Mutating a minibinder against an Actinomycetes cyclase

The target was a cyclase from Actinomycetes, with the sequence: MPVVSQTVEVAAPPQVIVSIVTNYEAYPEWNKEISSVEILDRLPDGRPRIVRLRVEMTGMASTNVAEIAYLNAAQVATRLLESDIFEKQEQTFSIVPMGPTCLLTVDMDVETKLPIPKPMVKKLANQVLEHLAEGLKGRAEQIASGAIAPPAPPQAAPLPPGPHPGVV

The starting binder, the first parent sequence, was: QNSSSSREKLMKPMDEILDEYDEKQEKKAKKAGEKGSEDAKKKLKAKRKEYRELLIKILVHLPLAFN

A model of the two together, with the target as the first chain:
């Protein structure tokens, strides 16, 4: 059950929103706190399955590894694979067409290991989701209106060293 | 023209969360007759600092929450 949720109305077709949500390598273009993204693993159809994101803010940085689940054509879920900070961190994007617009809902379920009141965590998470939803809305509407072009899909990046098979 | 990151937008809500906590603790101290004690003020200030550091850590480690 999600702890926090934000819903925004987006003046864009569903496929524009899905393309932004799932183009992880383009995230730094619309979310300034995300400084880099690396695809660690892909599904057989080529879609990212595991991604590494570097987040930088206030002179601090983190590197986060997340697993992606494509639940259906309109729902994408992510979960944090390992954390010293969280017992659980999961996020879901859901897109519902509403005629000329869509409703975008972003849900987050977060539980922290840190000794801090849960209401503080919930309030912060809600503010982060609000920021994310508004940023995604803005980018989707700019693409749909023709104000900006969608980014080209990135070519396959070199895989990190390790047990992964090579890029096919 | 705010071309800087969304950092200010996220830091202000953090301060508001802490202010709300401080207000609740001050109301509890007043009801218990402890308002104004130097010890109570020191405890509240120390807890605010502790929670602020924890909130910043959470914010930096919220993966995919910015996507």
């Amino acid at each position: 059950m999600p702890v926090v949720s934000q819903t925004v109305e987006v003046a864009a077709p569903p496929q524009v929103i899905v393309s932004i949500v799932t183009n992880y390598e383009a995230y730094p273009e619309w979310n300034k706190e995300i400084s880099s993204v690396e695809i660690l693993d892909r599904l057989p159809d080529g879609r990212p399955r595991i991604v590494r994101l570097r987040v930088e803010m206030t002179g601090m940085a983190s590197t986060n590894v997340a697993e992606i689940a494509y639940l259906n054509a309109a729902q994408v879920a992510t979960r944090l694979l390992e954390s010293d900070i969280f017992e659980k961190q999961e996020q879901t994007f859901s897109i519902v067409p509403m005629g000329p617009t869509c409703l975008l809902t972003v849900d987050m379920d977060v539980e922290t290991k840190l000794p801090i009141p849960k209401p503080m965590v919930k309030k912060l998470a809600n503010q982060v989701l609000e920021h994310l939803a508004e940023g995604l809305k803005g980018r989707a509407e700019q693409i749909a209106s023709g104000a900006i072009a969608p980014p080209a899909p990135p070519q396959a990046a070199p895989l990190p060293p390790g047990p992964h098979p090579g890029v096919v | 023209q705010n071309s800087s990151s969304s950092r200010e937008k996220l830091m202000k809500p953090m301060d508001e969360i802490l202010d709300e906590y401080d207000e609740k603790q001050e109301k509890k101290a007043k009801k218990a007759g402890e308002k104004g004690s130097e010890d109570a003020k020191k405890k509240l200030k120390a807890k605010r600092k502790e929670y602020r550091e924890l909130l910043i850590k959470i914010l930096v480690h919220l993966p995919l929450a910015f996507n």

All structures and effects described here came from computation rather than experiment.

Round 1 tested S6R+E50Y+L55Y. Binder S6 had hydrogen-bonded to target H131, E50 had grazed target P115, and L55 had rested against target I116, M120 and L124. In this variant, the predicted bond with the target was far weaker than in the parent sequence. No reliable pose emerged. Tyrosine may have crowded the hydrophobic site around position 55, but the three effects could not be separated.

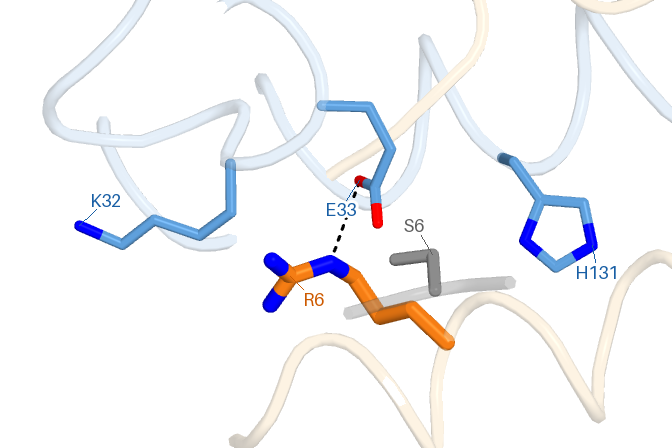
S6R near target K32, E33 and H131, with the old side chain gray, the new one orange and target residues blue. Only one of the repeated predictions is pictured each time, with dashes for its possible hydrogen bonds; the discussion ignores those that don't recur across predictions.

Round 2 introduced I17N+Y51W+A65L. Binder I17 had lain against target M120, K123 and L124, Y51 against target I116, P117 and M120, and A65 only lightly against target Q91 and L132. With these mutations, engagement was predicted to be impaired. W51 kept the tyrosine's partners and L65 reached target V128. N17 hydrogen-bonded to the backbone of target M120 but lost L124, possibly a poor exchange on a nonpolar surface.

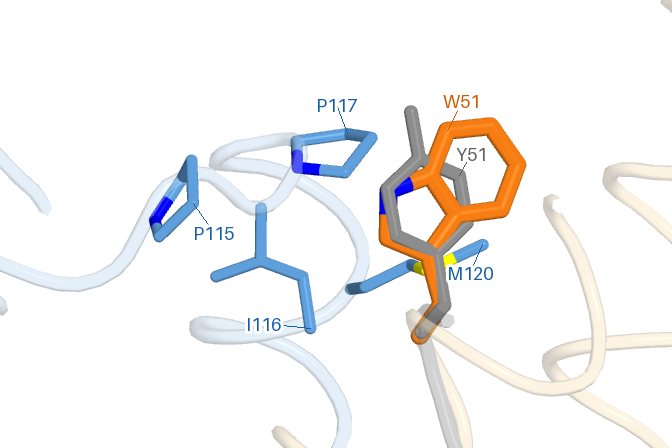
Y51W beside target P115, I116, P117 and M120.

Round 3 combined L55I+P63F+A65S. Binder L55 had contacted target I116, M120 and L124, P63 had met target Q89, and A65 had made little contact. The computed verdict was greatly reduced binding. I55 lost target M120 and F63 merely brushed target H131, while S65 hydrogen-bonded to target Q89 and Q91. Binder V60 also lost its backbone hydrogen bond to target S62. The new polar contacts apparently could not offset the disturbed packing.

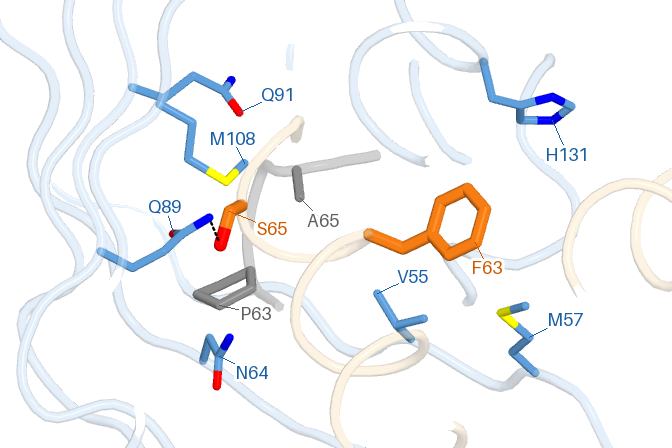
A65S and P63F with target V55, M57, N64, Q89, Q91, M108 and H131.

Round 4 tested L64V alone. In the binder's terminal loop, L64 had touched target L53, A66 and T78. The variant's modelled bond with the target was about as strong as the parent's. V64 gave up those partners and only skimmed target L132, suggesting that the leucine's contacts were dispensable. The parent was kept.

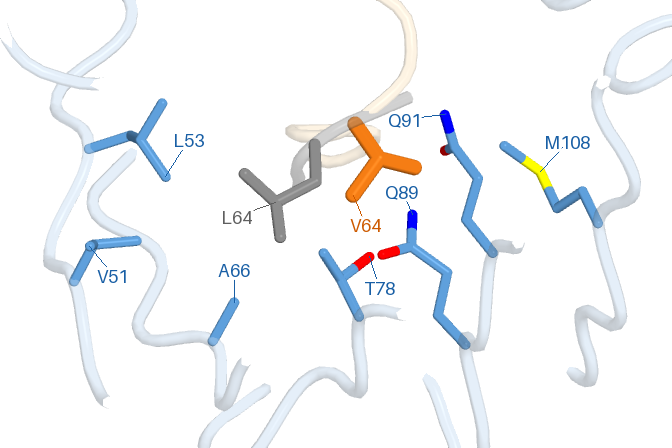
L64V with target V51, L53, A66, T78, Q89, Q91 and M108.

Round 5 made Y51N+V60A+F66I. Binder Y51 had covered target I116, P117 and M120, and V60 had touched target M60, A61 and S62. F66 had lain against target V55, M57 and V128, with a backbone hydrogen bond to N31. Engagement was expected to suffer from these changes. N51 retained only target M120, A60 packed only against target M60, and I66 shifted toward target M108, V128, L129 and L132. All three side chains were smaller, so lost packing was a plausible cause.

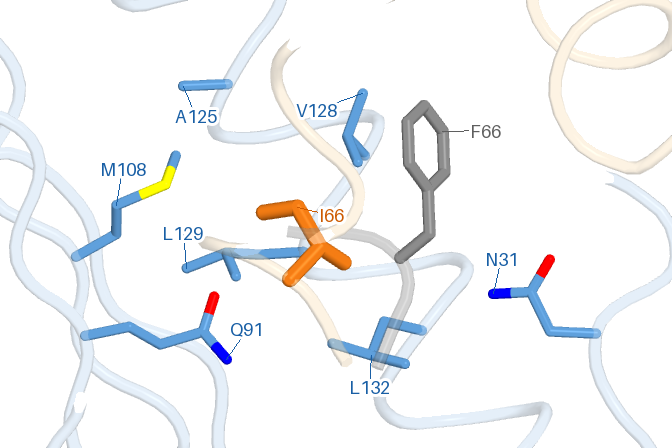
F66I with target N31, Q91, M108, A125, V128, L129 and L132.

Round 6 tested L18E. Binder L18, in the first helix, had only a glancing contact with target M120. The prediction was sharply reduced binding. The variant had no dependable pose, which so small a contact could not explain. The leucine may have supported the binder's own helix packing, a role poorly suited to a charged glutamate.

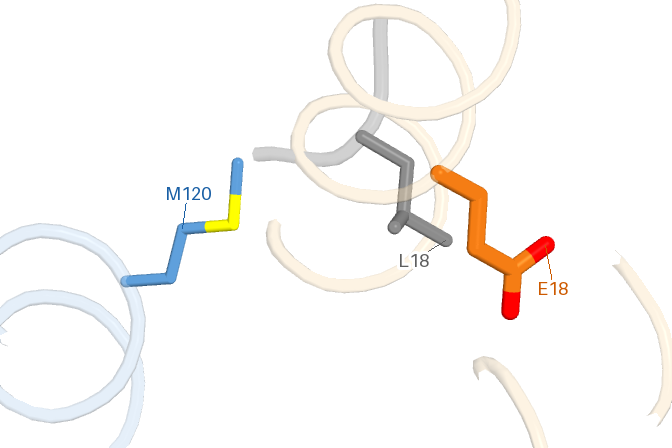
L18E near target M120.

Round 7 introduced I56D in the binder's second helix, where I56 had leaned on target M60. The computed bond with the target was roughly as strong as before. D56 scarcely reached that methionine, so the position was probably peripheral enough to accept a charge. The starting binder remained the parent.

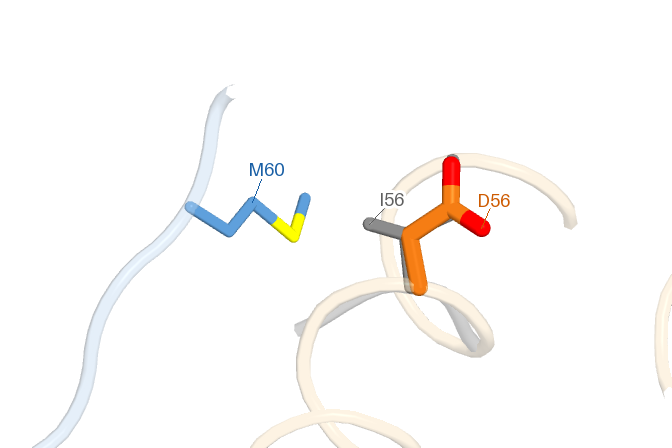
I56D beside target M60.

Round 8 combined H61Q+L64V+N67D. Binder H61 had sat against target S62, I85 and F86, L64 against target L53, A66 and T78, and N67 loosely near target W30, N31 and L132. With these mutations, engagement was predicted to be enhanced, and the variant became the parent sequence. Q61 kept target I85 and F86 while hydrogen-bonding to S62, S83 and, through a backbone interaction, Q89. V64 made a backbone hydrogen bond with target N31, and D67 bonded to the backbone of target W30 and K32. Binder R7 also gained a salt bridge to target E33. These polar links probably anchored the binder better. L64V alone had been neutral, which pointed to the other two mutations or to the combination.

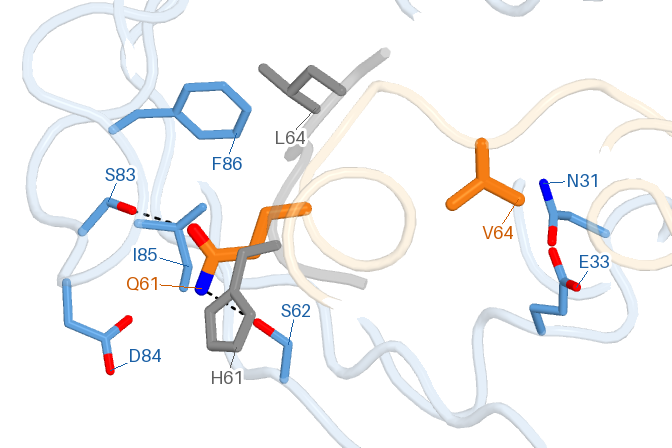
H61Q and L64V with target N31, E33, S62, S83, D84, I85 and F86.

Round 9 tested Y51F in the new parent, removing the hydroxyl from a binder ring that lay on target I116, P117 and M120. The modelled verdict was much reduced binding. F51 kept all three partners, although binder L10 lost target Q127 and L18 lost target M120. The hydroxyl may have helped position the helices, but the contacts did not explain so large an effect.

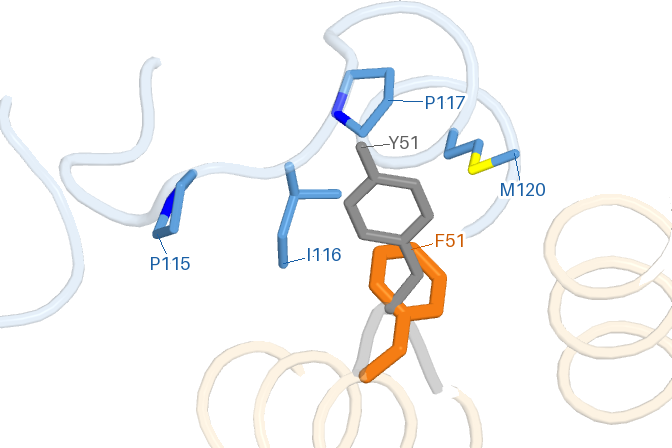
Y51F beside target P115, I116, P117 and M120.

Round 10 introduced A65L. Binder A65 now lay against target H131 and L132, with a backbone hydrogen bond to target N31. In this variant, the predicted bond with the target was stronger, and it replaced the parent sequence. L65 packed against target L132, while binder L59 gained target L124, D67 gained target N31, and S6 hydrogen-bonded to target E33. The larger nonpolar side chain probably seated the loop better. The same mutation had been part of the poorer round 2 variant, showing that a combination could hide a change useful in another setting.

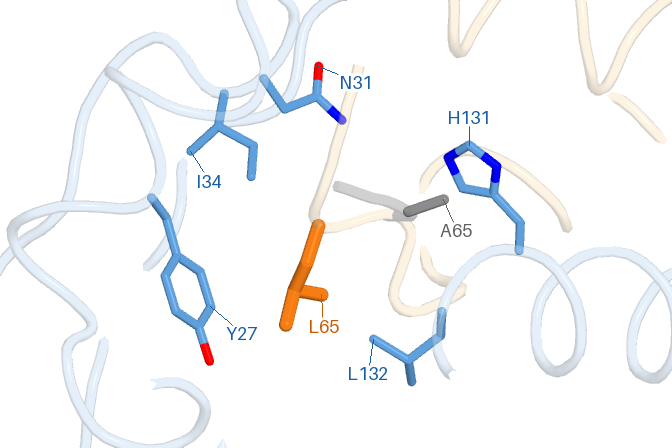
A65L with target Y27, N31, I34, H131 and L132.

Round 11 tested Y51N by itself, again replacing the binder ring that spanned target I116, P117 and M120. Engagement was expected to be impaired by the change. N51 reached only target M120, consistent with lost coverage of a hydrophobic patch. Yet phenylalanine had kept that coverage and cost its own parent more, so the preference seemed specific to tyrosine rather than to any aromatic ring.

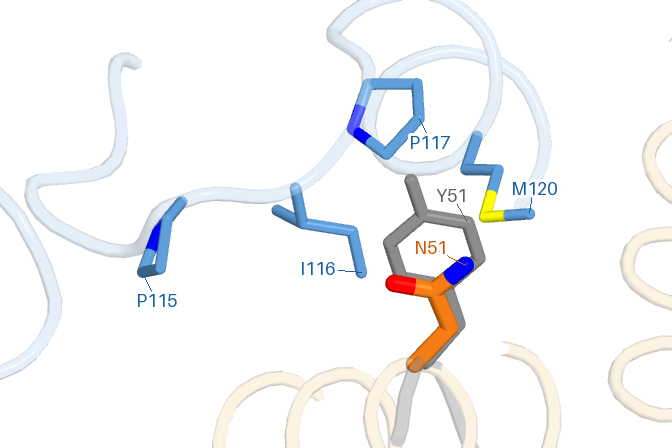
Y51N beside target P115, I116, P117 and M120.

Round 12 isolated F66I. In the current parent, binder F66 nestled among target I20, W30, L132, G135, L136 and R139. The computed verdict was reduced binding. I66 only grazed target W30 and N31, and binder L59 and D67 lost packing contacts. A shorter, branched side chain apparently could not fill the site occupied by the flat ring.

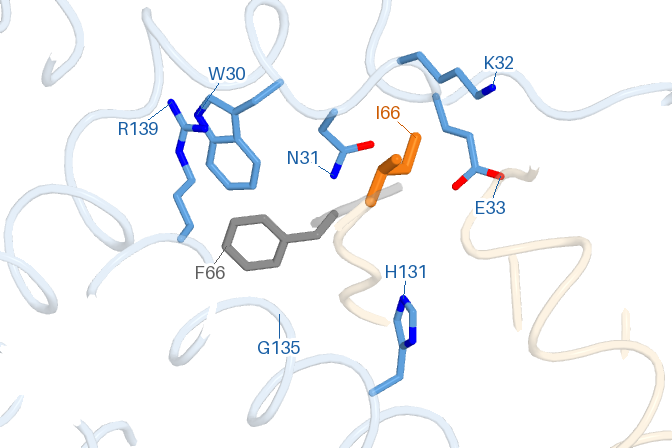
F66I with target W30, N31, K32, E33, H131, G135 and R139.

Round 13 made L10V+L54P+D67S. Binder L10 had contacted target Q127 and V128, and L54 target L114, P115 and I116. D67 had touched target N31 and bonded to the backbone of K32. The variant's modelled bond with the target was far weaker than the parent's. V10 moved to target M57 and T58, P54 kept only target I116, and S67 lost the hydrogen bond. Proline lacks a backbone NH and may have distorted the second helix, though any of the mutations could have contributed.

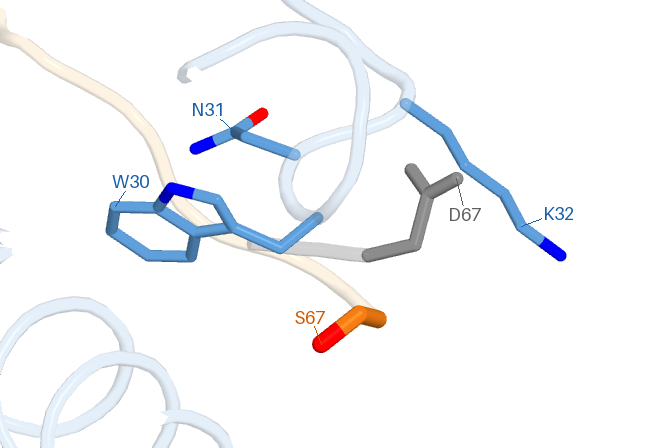
D67S near target W30, N31 and K32.

Round 14 tested V60Y. Binder V60 had fitted against target M57, M60 and S62, with a backbone hydrogen bond to target N64. With tyrosine there, engagement was predicted to decline. Y60 retained only target M57, and binder K57 and I58 both lost target I85. The ring was probably too bulky to let the helix lie close to the target's strands.

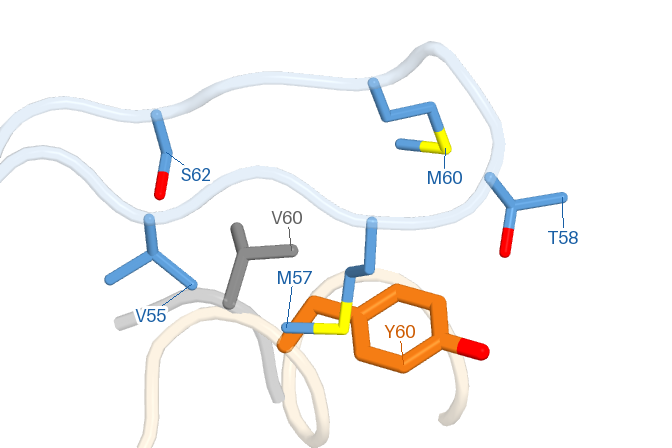
V60Y with target V55, M57, T58, M60 and S62.

Round 15 combined K9H+L55Y+K57M. Binder K9 had no consistent partner, L55 lay against target I116, M120 and L124, and K57 touched target I85. The prediction was severely reduced binding. As in round 1, no trustworthy pose was found. The shared L55Y was the natural suspect, although it was never tested alone.

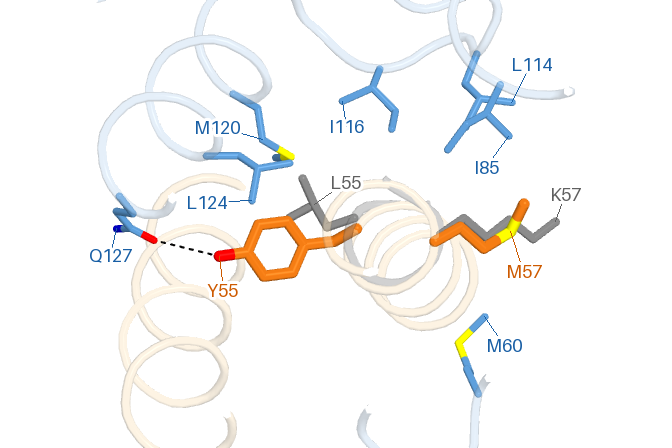
L55Y and K57M with target M60, I85, L114, I116, M120, L124 and Q127.

Round 16 introduced R7K+P63S+F66I. Binder R7 had formed a salt bridge with target E33, P63 had rested on target Q91, M108 and L132, and F66 had filled the site beside target W30. The computed bond with the target was much weaker in this variant. K7 left target E33 for M57 and T58, S63 made only faint contacts, and I66 moved to target N31 and V128. The drop was larger than with F66I alone, suggesting an added cost from losing the salt bridge, the rigid proline or both.

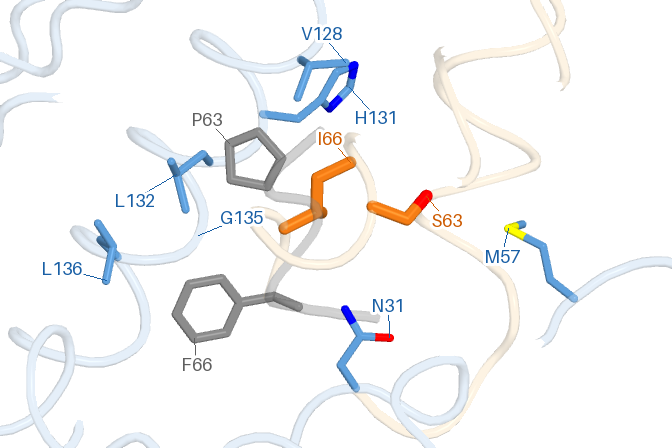
F66I and P63S with target N31, M57, V128, H131, L132, G135 and L136.

The best design was the round 10 variant, H61Q+L64V+A65L+N67D relative to the start. It had a confidently modelled interface, better predicted binding than the starting binder, and the sequence: QNSSSSREKLMKPMDEILDEYDEKQEKKAKKAGEKGSEDAKKKLKAKRKEYRELLIKILVQLPVLFD

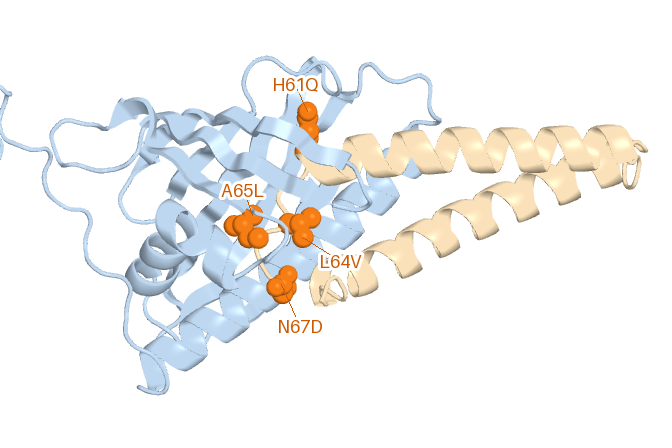
The final complex, with the target pale blue, the binder pale orange and side chains differing from the start as orange spheres.

Overall, the predictions favored nonpolar coverage of target L114 to L124 by binder I17, Y51, L54, L55 and I58, with tyrosine specifically at 51 and leucine retained at 18. They favored a compact valine at binder position 60, leucine at 65 against target L132, and phenylalanine at 66 beside target W30 and L136. Supported only by combined mutations were binder Q61 bonding to target S62 and S83, D67 to the backbone of target K32, R7 pairing with target E33, and proline at 63. Binder positions 56 and 64 tolerated the substitutions tried. The models argued against a charge at 18, replacing Y51, a bulky ring at 60 and isoleucine at 66, and less directly against tyrosine at 55 or proline within the second helix.